Interviewer: The target is a TfoX/Sxy family transcriptional regulator of competence genes from Verrucomicrobiales, possibly just one domain of it.

Its sequence is: MTEDAALADRVADHFTVRAVAFETLKMMGGICFMIRGKMCVGVTRNRLMVRLDPALGDAPLARPGCVPMDLTGRRMKGFFFVHAEGHAEEEDLQGWLDLALEFNPRAKSAKSSKKAR

The starting design, a 73-residue minibinder, is: QLTAEEVIRRYKREFRRLYERNPEAAREVQPFFAEIALVPILKAAEKSGKKGKKKAKKKLKEKIEDFVEEFEQ

The two are predicted to dock like this:
């Protein structure tokens, strides 16, 4: 079992315990967990992608292993990657997952985000 | 080990297949998967020369950005 498969299993287990219905999409070796058609959490190269409330600003960066998700020099508000030191402990992983789950119902879909832009 | 161009071709091919099956899902996840493709592309480009490396990285980023924009409608 690869590190990413193990991490993805830990994410799926947590969502199952929380009774959250999800779908996964896999591409380029990455795994994205979708909840009600919106990105919630992703797994790639032993990193956890989390989609959090933008109102948190940069506060997540104070936590171990957390860095901004930046696509081509453009900061993706509310999106972070968490490296291994930030998700190795189960309590830390579950904390990140719960933050992402708390925001997900308010997250905007890509279709809606293009309009609001 | 894939070259930067081979990584770009793989990303585009896989994304188009997803888009044909489910366009809304593809657009939703594209930023995450574009980032995943970008890291290997930049690493492959680091083998370039000093000044050429910076220009090559910019051009490769633009290829990904242009592809992402193609599907934003």
């Amino acid at each position: 079992m690869t590190e990413d498969a193990a991490l993805a299993d830990r994410v799926a287990d947590h969502f199952t315990v929380r009774a959250v219905a999800f779908e996964t999409l896999k591409m380029m070796g990455g795994i994205c967990f979708m909840i009600r058609g919106k990105m919630c959490v992703g797994v790639t190269r032993n990193r956890l992608m989390v989609r959090l409330d933008p109102a948190l600003g940069d506060a997540p960066l104070a936590r171990p292993g957390c860095v901004p998700m930046d696509l081509t020099g453009r900061r993706m508000k509310g999106f972070f990657f968490v490296h291994a030191e930030g998700h190795a402990e189960e309590e830390d992983l579950q904390g990140w997952l719960d933050l992402a789950l708390e925001f997900n119902p308010r997250a905007k879909s890509a279709k809606s985000s293009k309009k609001a832009r | 080990q894939l070259t930067a161009e081979e990584v770009i071709r793989r990303y585009k091919r896989e994304f188009r297949r997803l888009y044909e099956r489910n366009p809304e899902a593809a657009r939703e996840v594209q930023p995450f998967f574009a980032e995943i493709a970008l890291v290997p592309i930049l690493k492959a480009a680091e083998k370039s020369g000093k000044k050429g490396k910076k220009k090559a990285k910019k051009k490769l980023k633009e290829k990904i950005e242009d592809f992402v924009e193609e599907f934003e409608q």

How does it sit?

Designer: Mainly through its second helix, which lies across the target's strands. There, binder Val29, Phe32 and Phe33 cover a largely nonpolar patch including target Leu25, Cys32, Met34 and Met49, while binder Glu35 pairs with target Arg45 and Arg47. The first helix rests against target Met27 and Met28, and the third reaches target Thr72. All structures and outcomes here are computed, and none is measured.

Interviewer: What does p.Glu24Gln do, in the binder's second helix?

Designer: Predicted affinity holds steady. Glu24 forms a salt bridge with target Lys111, whereas neutral glutamine hydrogen-bonds to the backbone of target Ala110. The charge pair seems dispensable. The starting design remains the parent sequence, the best so far, on which each step builds.

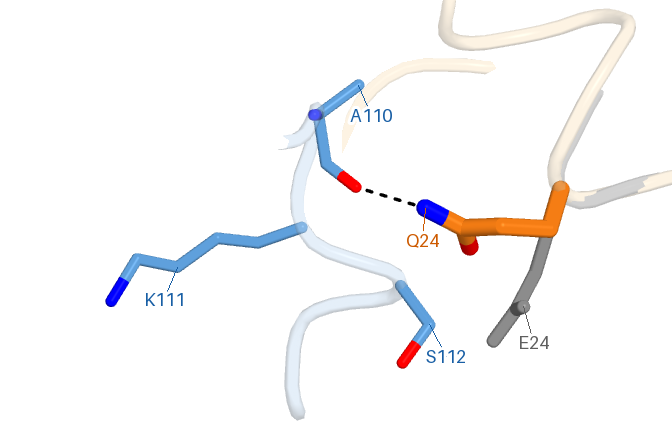
The p.Glu24Gln swap near target Ala110, Lys111 and Ser112, with the old side chain gray, the new one orange and target residues blue. In every panel, a dashed line is a polar contact in that particular model; only those that persist from model to model count as bonds in the text.

Interviewer: And p.Tyr11Arg, p.Phe32Glu and p.Leu38Met together?

Designer: Predicted affinity decreases sharply, and the swaps are dropped. In the parent, Tyr11 lies against target Met27 and Met28, Phe32 against target Cys32, Met49 and Phe81, and Leu38 against target Thr72. The variant has no reliable placement. Putting charges on nonpolar surfaces is probably costly, but no single swap can be blamed.

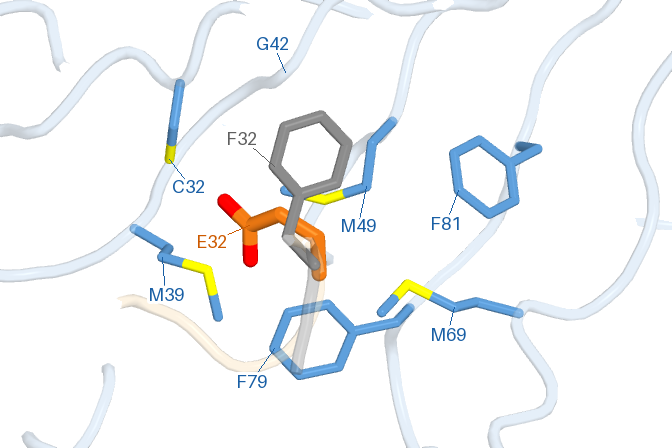
The p.Phe32Glu swap, overlaid on the earlier design's pose, near target Cys32, Met49 and Phe81.

Interviewer: What about p.Phe32Tyr alone?

Designer: By the model, it is about as likely to bind. The ring still meets target Cys32 and Met49, and tyrosine adds hydrogen bonds to the backbone of target Ile31 and Val43. These may only repay the cost of taking its hydroxyl out of water. Phe32 stays.

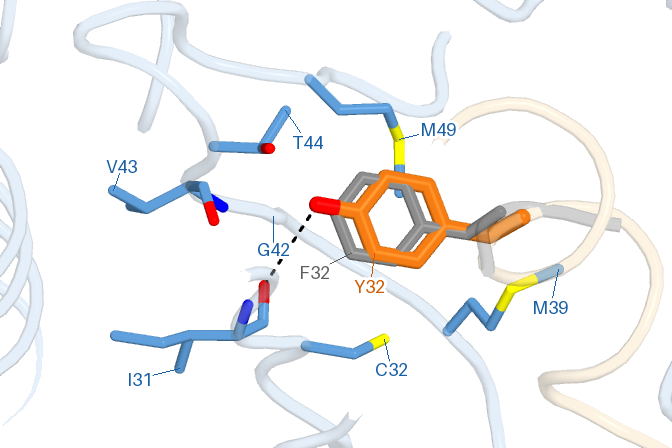
The p.Phe32Tyr swap among target Ile31, Cys32, Val43 and Met49.

Interviewer: How does p.Glu72Ala fare, in the binder's tail?

Designer: It leaves predicted affinity essentially unchanged. Glu72 only grazes target Lys114 and alanine makes no lasting contact, so little seems at stake. The swap isn't kept.

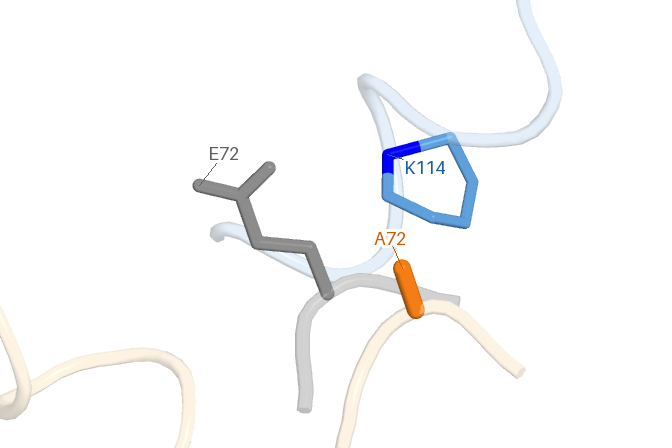
The p.Glu72Ala swap near target Lys114.

Interviewer: Back in the second helix, what comes of p.Val29Ala?

Designer: Predicted affinity increases. Alanine gives up valine's contacts with target Leu25 and Cys32 but keeps target Met34 and Met39. Meanwhile, binder Pro31 reaches target Met39 and binder Leu18 reaches target Met27, although the salt bridge to target Lys111 goes. The smaller side chain may let the helix settle better, and alanine also favors helices. This becomes the parent sequence.

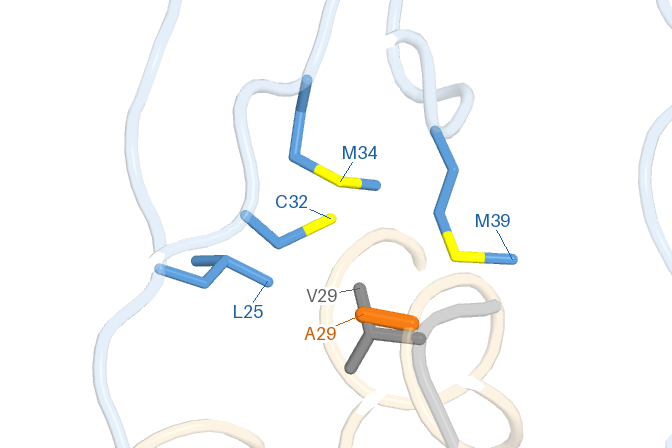
The p.Val29Ala swap facing target Leu25, Cys32, Met34 and Met39.

Interviewer: Further along that helix, p.Pro40Ala?

Designer: There is no real change in predicted affinity. Neither residue holds a contact with the target, and small gains nearby, such as binder Ala34 meeting target Leu71, bring no evident benefit. The parent stands.

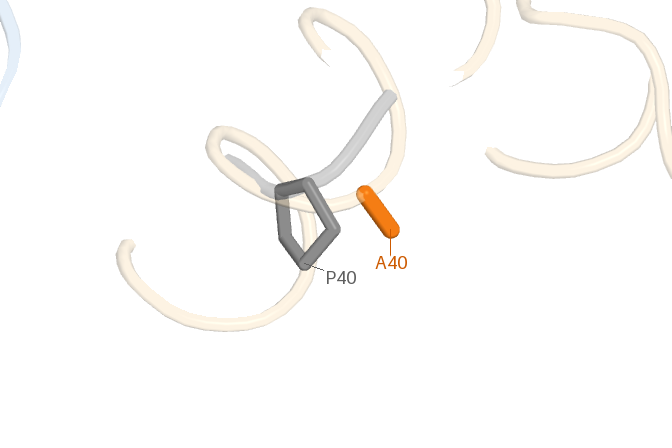
The p.Pro40Ala swap, with the old binder overlaid on the new pose and no target residue near enough to draw.

Interviewer: What happens with p.Glu14Arg, p.Ala25Phe and p.Lys61Asn?

Designer: The design is much less likely to bind, by the model, so none carries forward. In the first helix, Arg14 loses glutamate's hydrogen bond to the backbone of target Met28. Phe25 spreads beyond alanine's contact with target Leu25 onto target Glu23, Met34 and Gly37. In the third helix, Asn61 adds hydrogen bonds to target Thr72. The lost bond or the added bulk could be responsible.

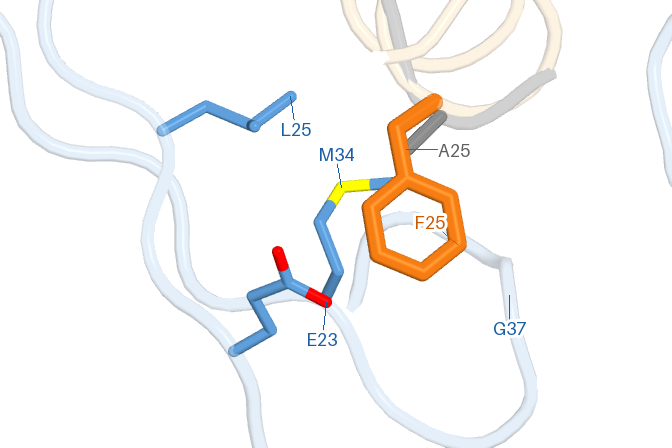
The p.Ala25Phe swap beside target Glu23, Leu25, Met34 and Gly37.

Interviewer: And p.Pro31Phe, in the second helix?

Designer: Predicted affinity decreases steeply. Proline sits against target Met39 and Met76. Phenylalanine keeps Met76 but trades Met39 for target Leu71, and neighboring binder Phe32 loses target Val43. I infer that the ring is too large for this spot. Pro31 stays.

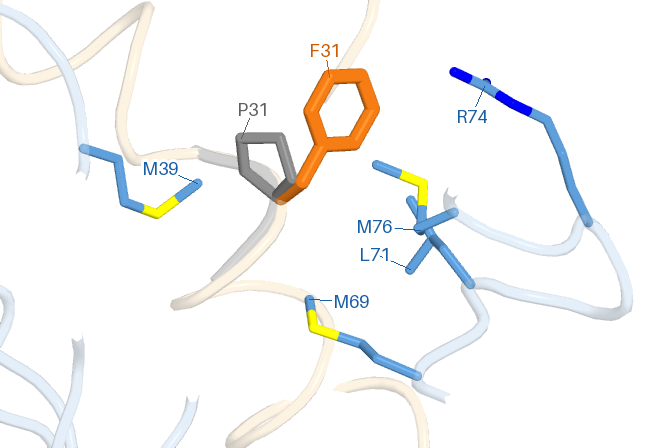
The p.Pro31Phe swap near target Met39, Leu71 and Met76.

Interviewer: How about p.Ala26Asp, p.Glu35Val and p.Val39Glu, all on that helix?

Designer: They bring a large decrease in predicted affinity and are discarded. Asp26 loses alanine's faint contact with target Leu25. Val35 lies against target Met69, Leu71 and Phe81, while the salt bridges to target Arg45 and Arg47 pass to Glu39, which leaves target Leu71. The binder shifts, and its Phe32 loses target Gly30 and Val43. Moving the charge may pull the helix out of place, though the effects can't be separated.

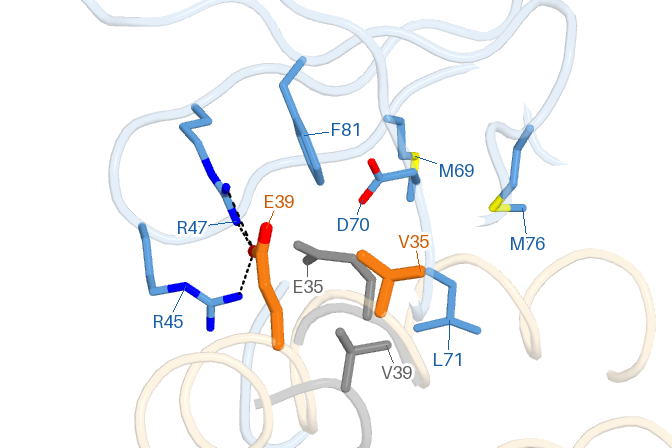
The p.Glu35Val and p.Val39Glu swaps near target Arg45, Arg47, Leu71 and Phe81.

Interviewer: What do p.Ala26Tyr, p.Phe32Leu and p.Ile36Ala give?

Designer: Much the same predicted affinity. Tyr26 rests more fully on target Leu25. Leu32 covers less than phenylalanine but keeps target Cys32, Met49 and Phe81. Ala36 leaves target Met28, keeps target Thr44 and makes a backbone hydrogen bond to target Arg45. Gains may offset losses, and the parent is retained.

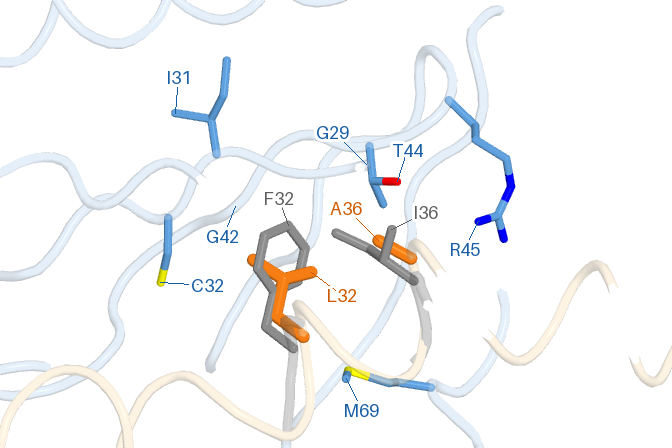
The p.Phe32Leu and p.Ile36Ala swaps near target Gly29, Cys32, Thr44 and Arg45.

Interviewer: And p.Ile36Thr by itself?

Designer: The model finds it neither more nor less likely to bind. Threonine also leaves target Met28 and keeps Thr44, and it hydrogen-bonds to the backbone of target Gly29, but binder Glu35 loses target Arg47. The site seems to accept a small polar residue without rewarding it. Ile36 stays.

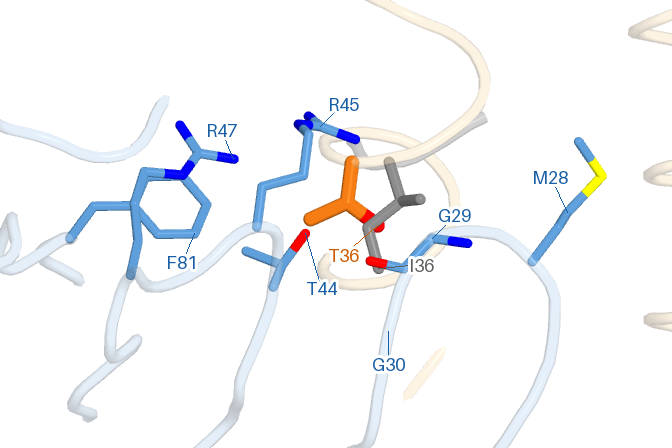
The p.Ile36Thr swap near target Met28, Gly29, Thr44 and Arg45.

Interviewer: What follows from p.Val39Thr, p.Pro40Ala and p.Lys61Glu?

Designer: An increase in predicted affinity, making this the parent sequence. Residue 39 moves from target Leu71 to target Arg45, and binder Ala34 picks up Leu71. Ala40 still has no steady partner, and Glu61 touches target Thr72 as lysine does. Since p.Pro40Ala alone is neutral, the other swaps or the combination probably matter, but the contacts offer no clear explanation.

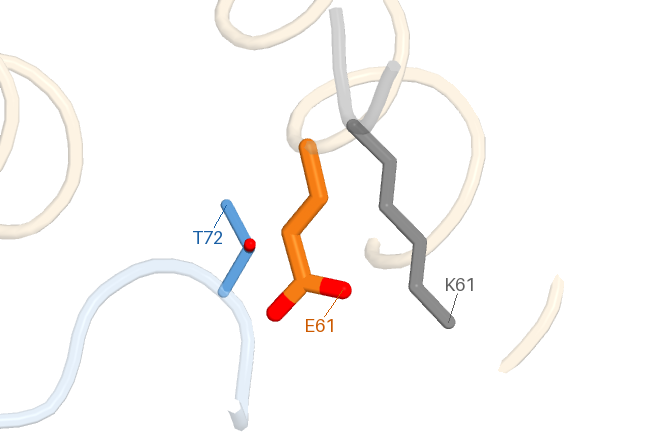
The p.Lys61Glu swap beside target Thr72.

Interviewer: In the first helix, what does p.Phe15Tyr do?

Designer: It makes the design less likely to bind, by the model, so Phe15 stays. Both rings lie on target Met27, but binder Ala34 and Ala37 lose target Leu71 and Met28 respectively, and binder Glu65 loses its hydrogen bond to target Thr72. Despite some gains elsewhere, the hydroxyl may unsettle the fit.

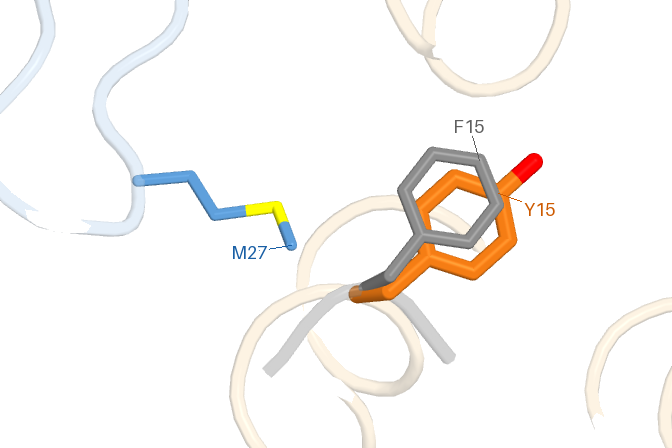
The p.Phe15Tyr swap against target Met27.

Interviewer: What about the charge reversal p.Glu35Lys?

Designer: Predicted affinity stays level, and the parent is unchanged. Glutamate pairs with target Arg47, while lysine pairs with target Asp70 and hydrogen-bonds to its backbone. Both lie along target Met69 and Phe81, so either charge apparently finds a partner.

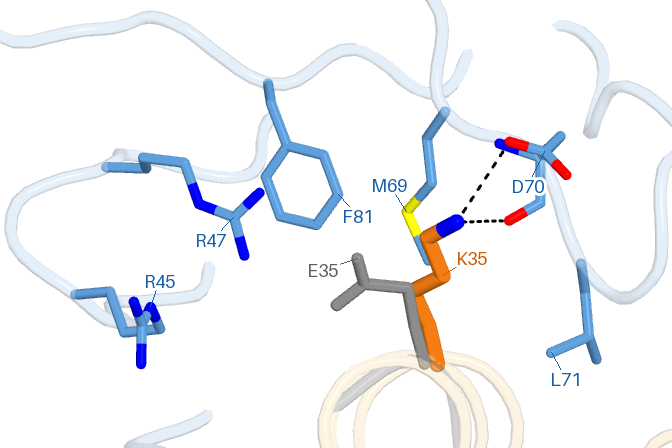
The p.Glu35Lys swap near target Arg47, Met69, Asp70 and Phe81.

Interviewer: And p.Phe15Tyr, p.Pro31Leu and p.Glu35Lys combined?

Designer: Here predicted affinity decreases greatly, and the set is rejected. Tyr15 still meets target Met27, and Lys35 again finds target Asp70. Leu31 adds target Leu71 and Phe79 to proline's contacts, but binder Ala29 loses target Met34 and Met39. Tyr15 already hurts alone. Extra bulk at 31 plausibly deepens the loss, as phenylalanine there suggests, though leucine isn't tested separately.

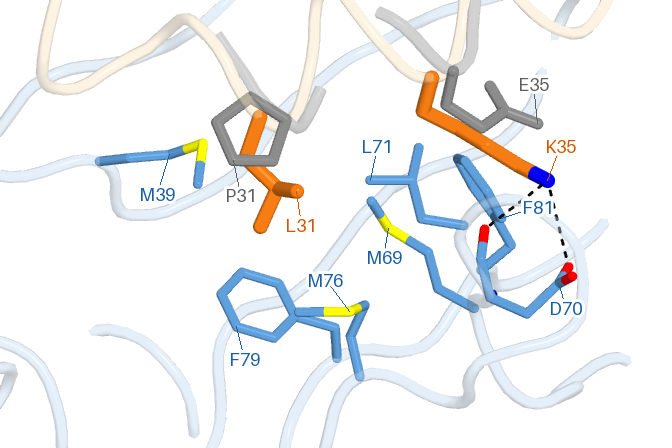
The p.Glu35Lys and p.Pro31Leu swaps near target Met39, Asp70, Leu71 and Phe79.

Interviewer: How does p.Ala29Ile turn out?

Designer: Predicted affinity decreases, so alanine stays. Isoleucine adds target Leu25 and Cys32, as valine does, but binder Pro31 loses target Met39 and binder Glu28 no longer rests on target Ser109 and Ala110. Both branched residues may prop the helix away from its preferred fit.

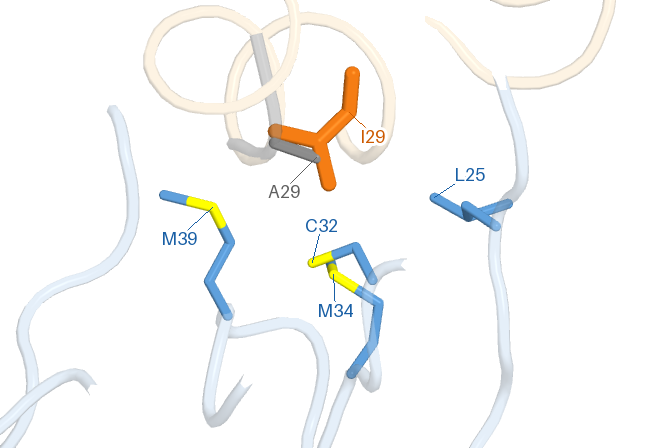
The p.Ala29Ile swap facing target Leu25, Cys32, Met34 and Met39.

Interviewer: Which design is best overall?

Designer: The one carrying p.Val29Ala, p.Val39Thr, p.Pro40Ala and p.Lys61Glu. By the model, it is far more likely to bind than the start, and its interface is predicted with confidence.

Its sequence is: QLTAEEVIRRYKREFRRLYERNPEAAREAQPFFAEIALTAILKAAEKSGKKGKKKAKKKLEEKIEDFVEEFEQ

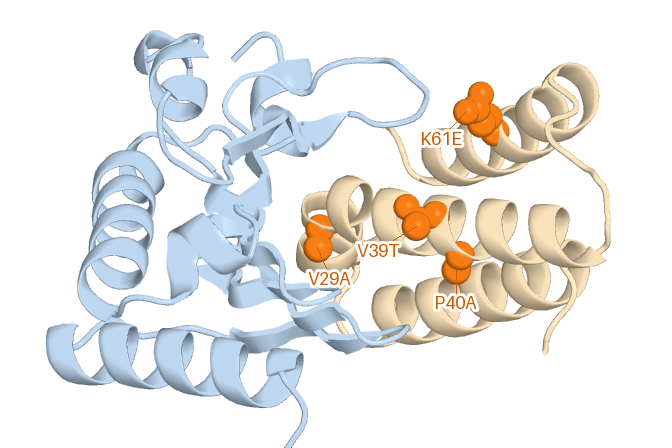
The whole final complex, with the target pale blue, the binder pale orange and side chains that differ from the start as orange spheres.

Interviewer: What does this target want from a binder?

Designer: The predictions favor a helix fitted closely to its strands, with binder Phe32 and Phe33 covering the patch around target Cys32. Position 32 also accepts tyrosine, or leucine alongside other swaps. Close by, they favor compact residues: alanine at 29 and proline at 31. In the first helix, binder Tyr11, Glu14 and Phe15 hold target Met27 and Met28, with phenylalanine preferred to tyrosine at 15.

The edges are more forgiving. Binder position 35 takes a long side chain of either charge, 36 takes isoleucine or threonine, and Thr39, Ala40 and Glu61 are favored as a set. The predictions argue against bulk at 29 and 31 and, less directly, against charge at 11 or 32. Extra contacts alone are no reason to expect tighter binding.